# Design review: a minibinder against a sponge PB1 domain

A loop tryptophan, accompanied by two helical tyrosines, distinguished the binding site on this PB1 domain-containing protein from Heteroscleromorpha. All structures and binding effects described here were predicted by computation, and none was measured.

Target sequence: MSLIVKASLYGNWGRPEPLETRRFSIDQEVATSFTYLTQKLAQVFSNLEADKIIVTYADADGDKVTISTDDELTEALSQFDGTIFRIAIKSKLIANYYA

Starting binder sequence: DAFLADLLRRMEMLIMEAVRAYPGQRRRIRRMARLDMRAAKLWDKLLKTKSKKKRRRYRRQIAKLAARFMKTLRRAIAASQ

Computed backbone of the complex, before any changes:
Amino acid sequence: MSLIVKASLYGNWGRPEPLETRRFSIDQEVATSFTYLTQKLAQVFSNLEADKIIVTYADADGDKVTISTDDELTEALSQFDGTIFRIAIKSKLIANYYA
Amino acid sequence: DAFLADLLRRMEMLIMEAVRAYPGQRRRIRRMARLDMRAAKLWDKLLKTKSKKKRRRYRRQIAKLAARFMKTLRRAIAASQ
């Protein structure tokens, strides 16, 4: 059984449209591993590095909530009741070049 | 305007790729980022104005910045080979 993830990469300028959206699956056995999620994101988005990815989701209240640990990922999945887990991601890597 | 929005999206993605692919090209990547920032600010102005004259001017300025951006990228690639 697989978790279906739809990840949208957002840019530096606060645009409502994502730069790129990609869809992939994660085995349920590793679905609560944040390290596995970021490694998978870095494979899927060729311009990202796993340790430089910021991950957020929209909770039931509509707030953007950061995921950075296994516990936070588990909490996000516990609130998830659909078939596609939607996350928003950003890259930390380019911040020094926009300063 | 769909074309320019796509162009700006691609410029941000190209910066992310360049930081990973050409880390020794810091000066050129920084110039690409400054050109992208200037283009993004002009894009914001374009979205806020209804003046046809101003919109044409902003589009031309964004196109020129994108051309300089692509030239800088090509030079960074050449210097890394």
């Amino acid at each position: 059984m697989s978790l279906i993830v739809k990840a949208s990469l957002y840019g530096n300028w606060g645009r409502p449209e994502p730069l790129e959206t990609r869809r992939f699956s994660i085995d349920q056995e590793v679905a609560t591993s944040f390290t596995y999620l970021t490694q998978k994101l870095a494979q899927v988005f060729s311009n990202l590095e796993a340790d430089k990815i910021i991950v957020t989701y929209a909770d039931a209240d509509g707030d953007k909530v950061t995921i950075s640990t296994d516990d936070e990922l588990t909490e996000a999945l516990s609130q998830f009741d659909g078939t596609i887990f939607r996350i928003a991601i950003k890259s930390k890597l380019i911040a020094n070049y926009y300063a | 305007d769909a074309f320019l929005a796509d162009l700006l999206r691609r410029m941000e993605m190209l910066i992310m790729e360049a930081v990973r692919a050409y880390p020794g090209q810091r000066r050129r990547i920084r110039r690409m980022a400054r050109l992208d920032m200037r283009a993004a600010k002009l894009w914001d102005k374009l979205l806020k104005t209804k003046s046809k004259k101003k919109r044409r001017r902003y589009r031309r300025q964004i196109a020129k910045l994108a051309a300089r951006f692509m030239k800088t990228l090509r030079r960074a690639i050449a210097a890394s080979q």

The 81-residue binder met the target through its first two helices. Each round introduced mutations into the template, meaning the best binder so far.

## Round 1: Val19, Met37 and Trp43

The binder received methionine in place of Val19 on helix 1, with tryptophan in place of Met37 and glutamine in place of Trp43 on helix 2. The valine had touched target Leu93 and Tyr97, Met37 target Trp13, and Trp43 target Arg15.

The combination was predicted to impair binding and was dropped. No reliable complex emerged to show which mutation was responsible.

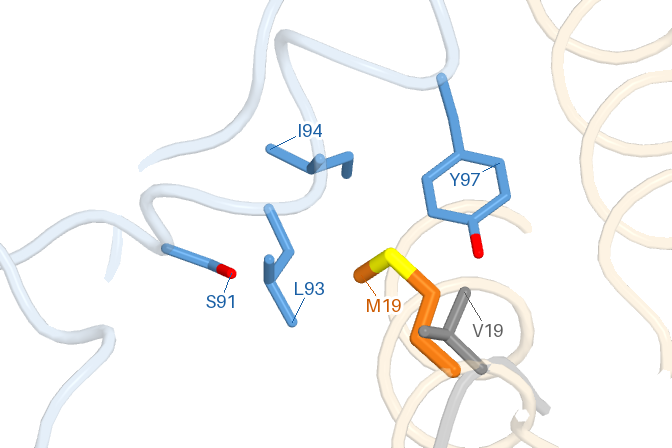
Methionine (orange) in place of Val19 (gray), with target Leu93, Ile94 and Tyr97 (blue). Here and below, any dashes link polar atoms that lie close in one sampled model; the text follows the consensus of the predictions, so the two can differ.

## Round 2: Glu12, Arg30 and Ala33

This round put histidine in place of Glu12, alanine in place of Arg30 and arginine in place of Ala33. From helix 1, Glu12 had hydrogen-bonded to the target's Trp13 and Asn12 backbone. On helix 2, the other two had touched target Tyr97, with Ala33 also reaching Tyr98.

The variant was expected to be a much weaker binder. Its placement was uncertain, and the three effects could not be separated.

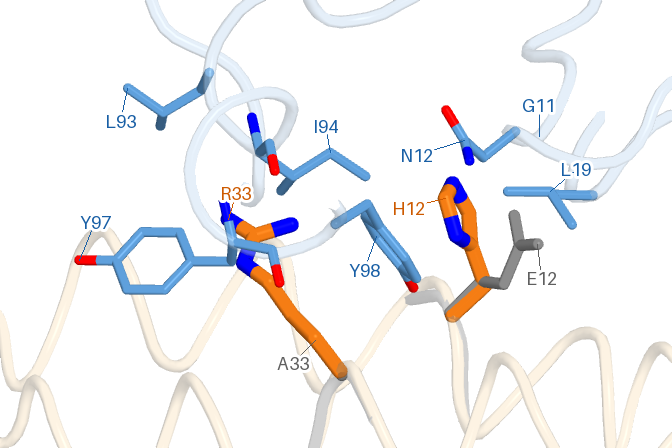
Histidine in place of Glu12 and arginine in place of Ala33, overlaid on the template's pose, with target Asn12, Tyr97 and Tyr98.

## Round 3: Ala33

Arginine in place of Ala33 was tested alone, where the methyl group had rested against target Tyr97 and Tyr98.

It was predicted to be strongly deleterious, leaving no dependable binding geometry. The space beside the rings probably could not accommodate a long, charged side chain, which may also have sufficed to explain round 2.

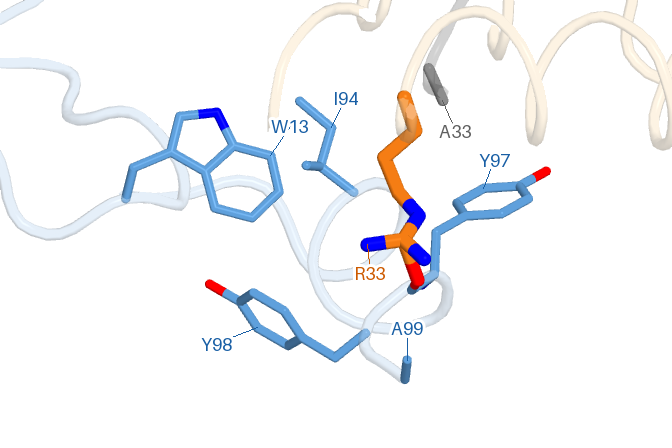
Arginine in place of Ala33, with target Trp13, Tyr97 and Tyr98.

## Round 4: Ala5

Helix 1 took asparagine in place of Ala5, which had made no consistent target contact.

The mutation was predicted to be neutral and was not kept. Asparagine only grazed target Arg15 and Glu17, apparently too peripherally to matter.

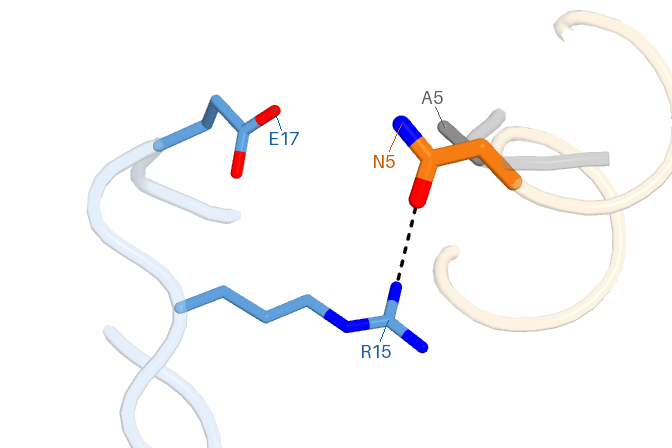
Asparagine in place of Ala5, with target Arg15 and Glu17.

## Round 5: Arg9, Glu12 and Met16

Helix 1 received glutamine in place of Arg9, aspartate in place of Glu12 and glutamate in place of Met16. Arg9 had hydrogen-bonded to the target's Leu19 backbone, and Glu12 to its Asn12 and Trp13. Met16 had lain against target Leu9, Asn47 and Ile94.

Together these were computed to be highly unfavorable, and the binder could not be placed reliably. Shorter side chains may have missed their hydrogen bonds, or the new charge may have suited its nonpolar neighbors poorly.

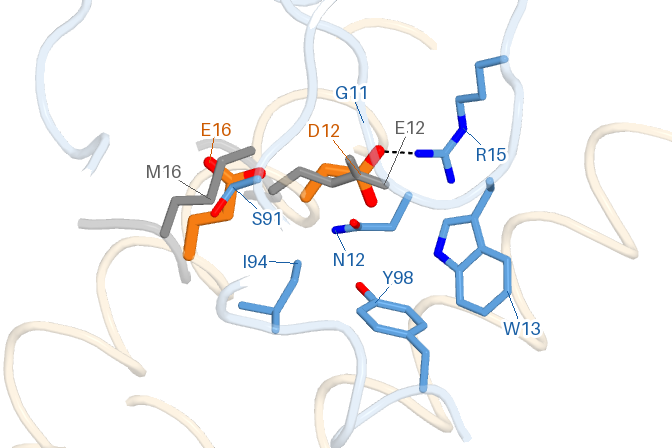
Aspartate in place of Glu12 and glutamate in place of Met16, with target Asn12, Trp13 and Ile94.

## Round 6: Met16, Arg20 and Ala63

The mutations were leucine in place of Met16, lysine in place of Arg20 and leucine in place of Ala63. Met16 had touched target Leu9, Asn47 and Ile94, while Arg20, one turn along, had hydrogen-bonded to the target backbone at Ser46 and Leu48. Ala63, on helix 3, had no steady target partner.

This set was predicted to improve binding, and all three entered the template. Leu16 still touched target Asn47 and Ile94, Lys20 kept both backbone bonds and met target Glu49, and Leu63 stayed outside the interface. Leucine's lower flexibility or lysine's proximity to an acid may have helped, but neither was isolated.

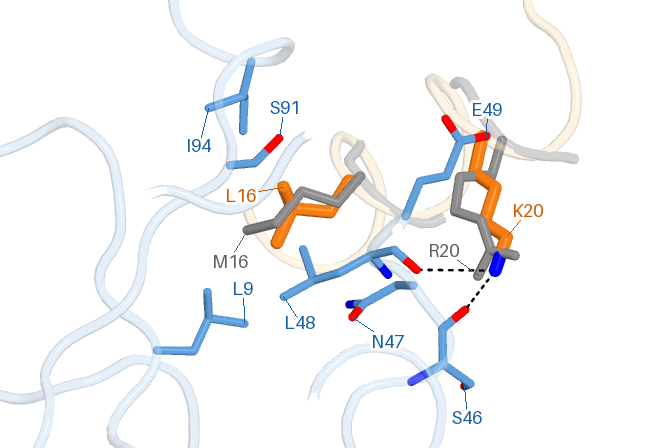
Leucine in place of Met16 and lysine in place of Arg20, with target Ser46 through Glu49 and Ile94.

## Round 7: Glu12

Next came tryptophan in place of Glu12, the hydrogen-bond partner of target Asn12 and Trp13.

The change was predicted to diminish binding. The indole packed widely, including against target Leu9, Trp13, Ile94 and Tyr98, and bonded to Asn12. However, the bond to target Trp13 vanished, and binder Lys20 traded its backbone partners for target Asn47. The bulk probably shifted the helix at the expense of polar contacts.

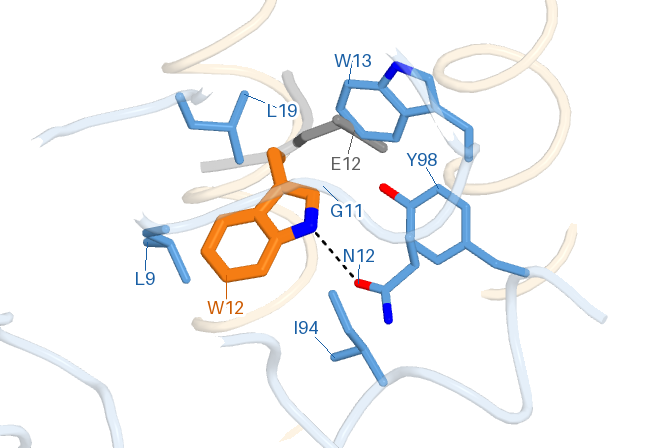
Tryptophan in place of Glu12, with target Asn12, Trp13, Ile94 and Tyr98.

## Round 8: Ala33

The updated template received arginine in place of Ala33, which still lay against target Tyr97 and Tyr98.

A far weaker binder was again expected. No convincing complex formed in the model, consistent with crowding at the tyrosines.

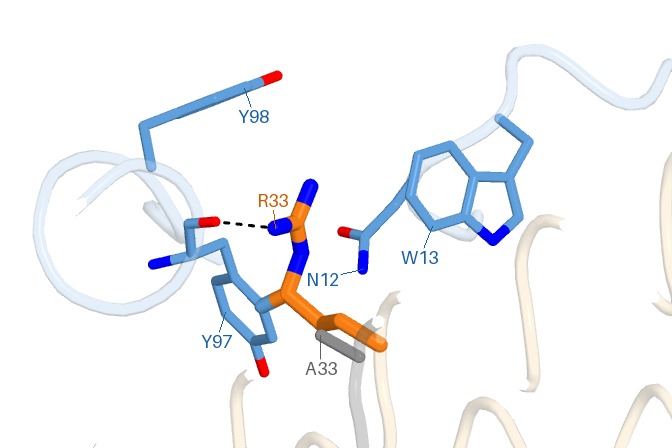
Arginine in place of Ala33, with target Asn12, Trp13, Tyr97 and Tyr98.

## Round 9: Ala40

Helix 2 took valine in place of Ala40, which had touched target Trp13 and hydrogen-bonded through its own backbone to target Arg15.

The predicted effect was neutral, so alanine stayed. Valine kept the tryptophan contact but lost the backbone bond, suggesting that slightly more nonpolar bulk offered no net benefit.

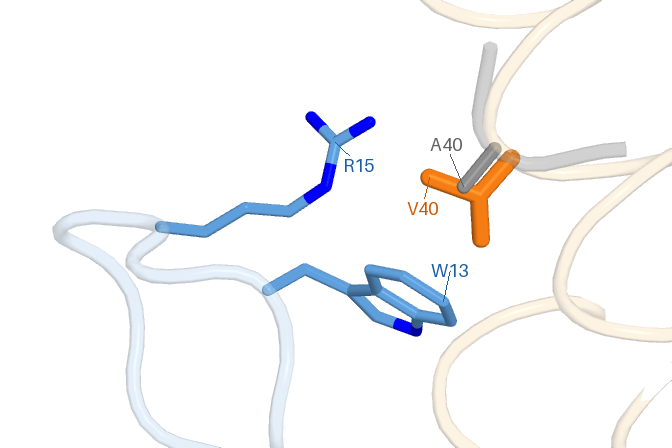
Valine in place of Ala40, with target Trp13 and Arg15.

## Round 10: Ala5, Ala33 and Phe69

This round combined asparagine in place of Ala5, arginine in place of Ala33 and, on helix 3, leucine in place of Phe69. Only Ala33 had consistently touched the target, at Tyr97 and Tyr98.

The trio was predicted to impair binding severely. Arg33 lay against target Trp13, Ile94 and Tyr97, while hydrogen bonds from binder Glu12 to target Asn12 and binder Asp36 to target Tyr98 disappeared. Asn5 merely brushed the target, and Leu69 made no lasting contact. Given rounds 3 and 8, arginine was the likely cause.

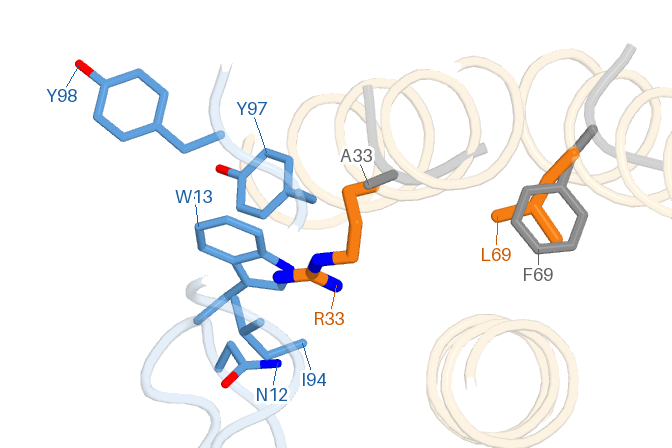
Arginine in place of Ala33 and leucine in place of Phe69, with target Trp13, Ile94, Tyr97 and Tyr98.

## Round 11: Glu17

Helix 1 received alanine in place of Glu17, which had lightly touched target Asn47.

Predicted binding was essentially unchanged, and the template stood. Alanine made a similar glancing contact, so the carboxylate seemed dispensable.

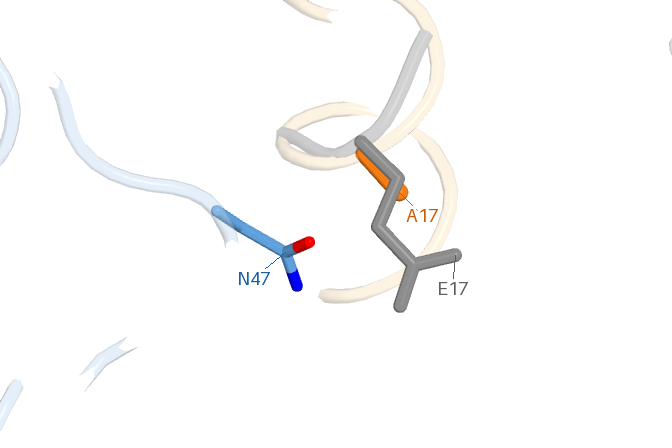
Alanine in place of Glu17, with target Asn47.

## Round 12: Val19

The mutation was glutamate in place of Val19, which had nestled against target Leu93 and Tyr97.

It was computed to be unfavorable. Glutamate kept both contacts and added a hydrogen bond to the tyrosine, while binder Asp44 lost its salt bridge to target Arg15. The new bond probably did not repay the cost of partly burying a charge.

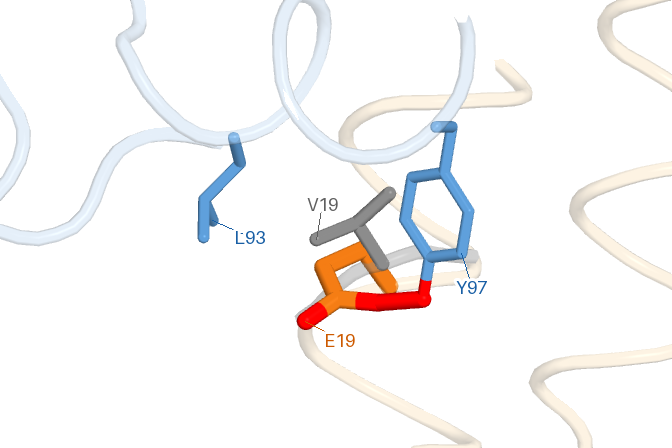
Glutamate in place of Val19, with target Leu93 and Tyr97.

## Round 13: Lys20

Glutamate in place of Lys20 reversed the charge of a residue that had bonded to the target's Ser46 and Leu48 backbone and touched its Asn47 and Glu49.

The reversal was predicted to be deleterious. Both bonds disappeared, as did helix 2's bonds to target Arg15. Glutamate could not donate to backbone carbonyls and was probably repelled by nearby target Glu49.

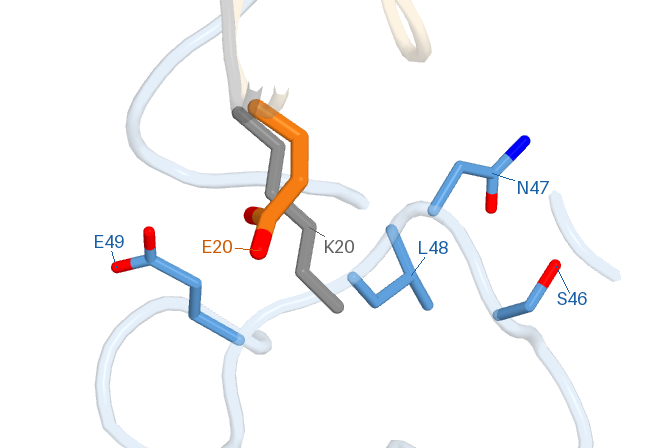
Glutamate in place of Lys20, with target Ser46 through Glu49.

## Round 14: Lys20

Asparagine in place of Lys20 put an amide where the amine had engaged target Ser46 and Leu48.

This variant was expected to be a weaker binder. Asparagine bonded only to the target's Asn47 backbone, and the bonds to target Arg15 were again lost. The loop apparently favored length and positive charge over polarity alone.

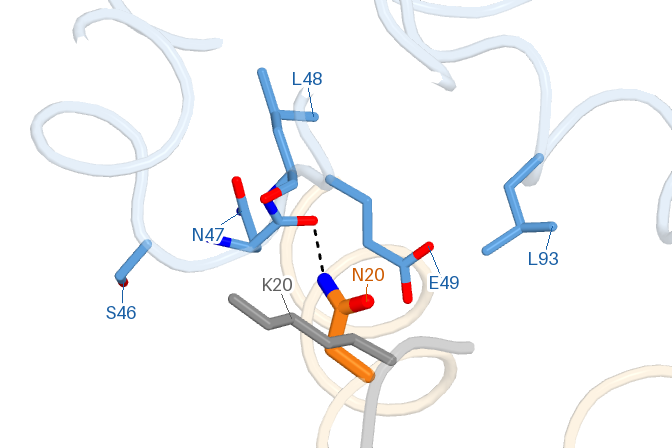
Asparagine in place of Lys20, with target Ser46 through Glu49.

## Round 15: Asp44

Helix 2 took glutamate in place of Asp44, the salt-bridge partner of target Arg15.

The mutation was computed to be neutral and was not retained. Glutamate found no steady partner, and binder Ala40 lost its backbone bond to the same arginine. Both links may have contributed little in this template.

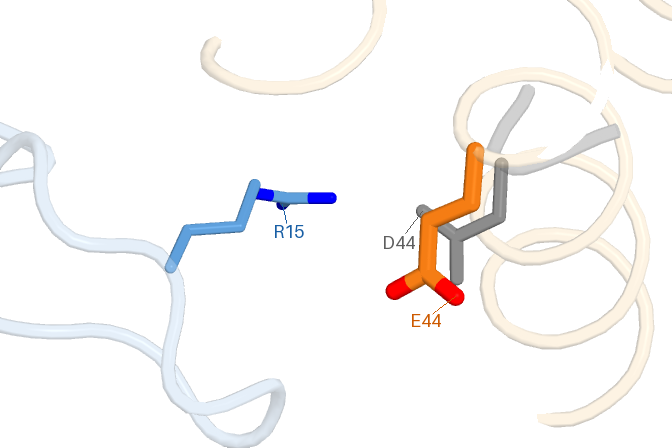
Glutamate in place of Asp44, with target Arg15.

## Round 16: Arg9

The binder received tyrosine in place of Arg9, which had lain along target Leu19 and bonded to its backbone.

The swap was predicted to diminish binding sharply. No trustworthy arrangement showed why, though a rigid ring plausibly could not reproduce arginine's flexible reach to the backbone.

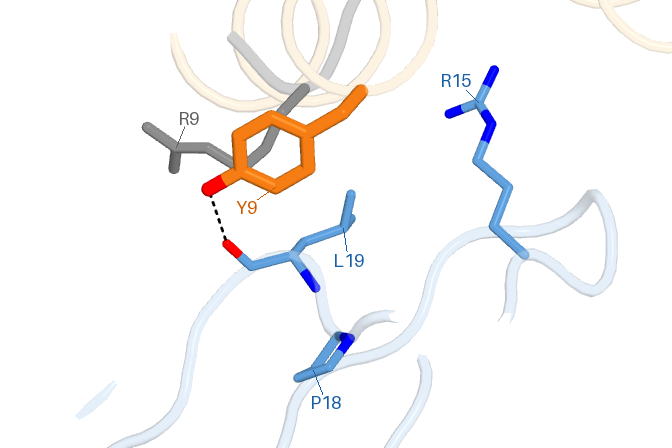
Tyrosine in place of Arg9, with target Arg15, Pro18 and Leu19.

## Round 17: Asp36

Helix 2 received proline in place of Asp36, which had hydrogen-bonded to target Trp13 and Tyr98.

Proline was predicted to impair binding. It touched the tryptophan but made neither bond, and binder Glu12 also lost its bond to that residue. Both the missing carboxylate and proline's tendency to distort helices may have contributed.

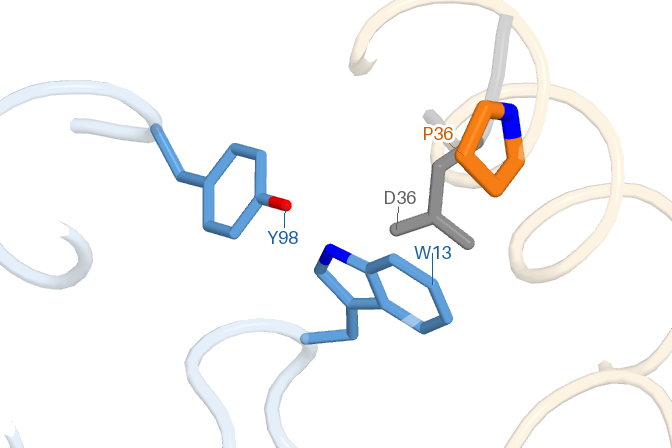
Proline in place of Asp36, with target Trp13 and Tyr98.

## Round 18: Ala40

This round put histidine in place of Ala40, which had touched target Trp13 and bonded through its backbone to target Arg15.

The mutation was predicted to boost binding greatly and joined the template. Histidine kept the backbone bond while packing against and hydrogen-bonding to both target residues. Its flat, polar ring probably supplied what valine could not, outweighing the loss of binder Arg9's bond to target Leu19.

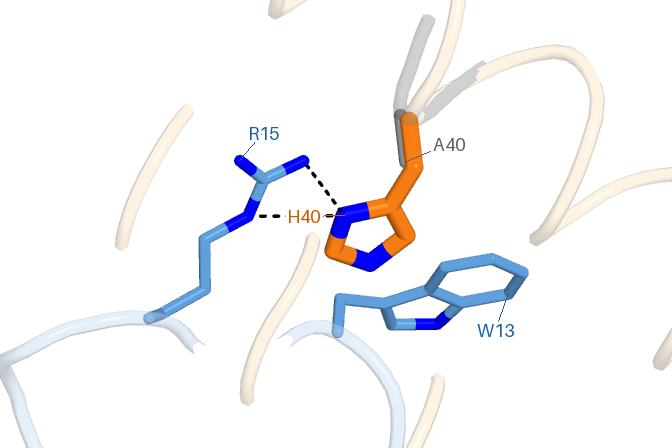
Histidine in place of Ala40, with target Trp13 and Arg15.

## The resulting design

The best design carried Leu16, Lys20, His40 and Leu63. Its interface was modelled with confidence, and it was expected to be a much stronger binder than the start.

Final sequence: DAFLADLLRRMEMLILEAVKAYPGQRRRIRRMARLDMRAHKLWDKLLKTKSKKKRRRYRRQILKLAARFMKTLRRAIAASQ

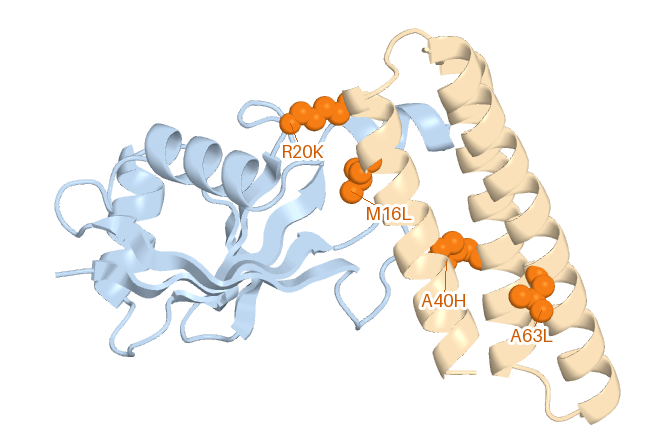
The final complex, with the target pale blue, the binder pale orange and the mutated side chains as orange spheres.

## What the predictions favored

Around target Trp13, the predictions favored hydrogen-bonding side chains: binder Glu12, Asp36 and His40, the clearest single gain, which also engaged target Arg15. Against the target helix bearing Ile94, Tyr97 and Tyr98, they favored nonpolar binder residues, namely Leu16, Val19 and the small Ala33. Long, positive side chains suited binder position 20, facing the target's Ser46 to Glu49 loop, and position 9, beside target Leu19.

Binder positions 5, 17 and 44 tolerated the substitutions tried. The predictions argued against tryptophan at 12, glutamate at 19, glutamate or asparagine at 20 and proline at 36, and most strongly against tyrosine at 9 and arginine at 33.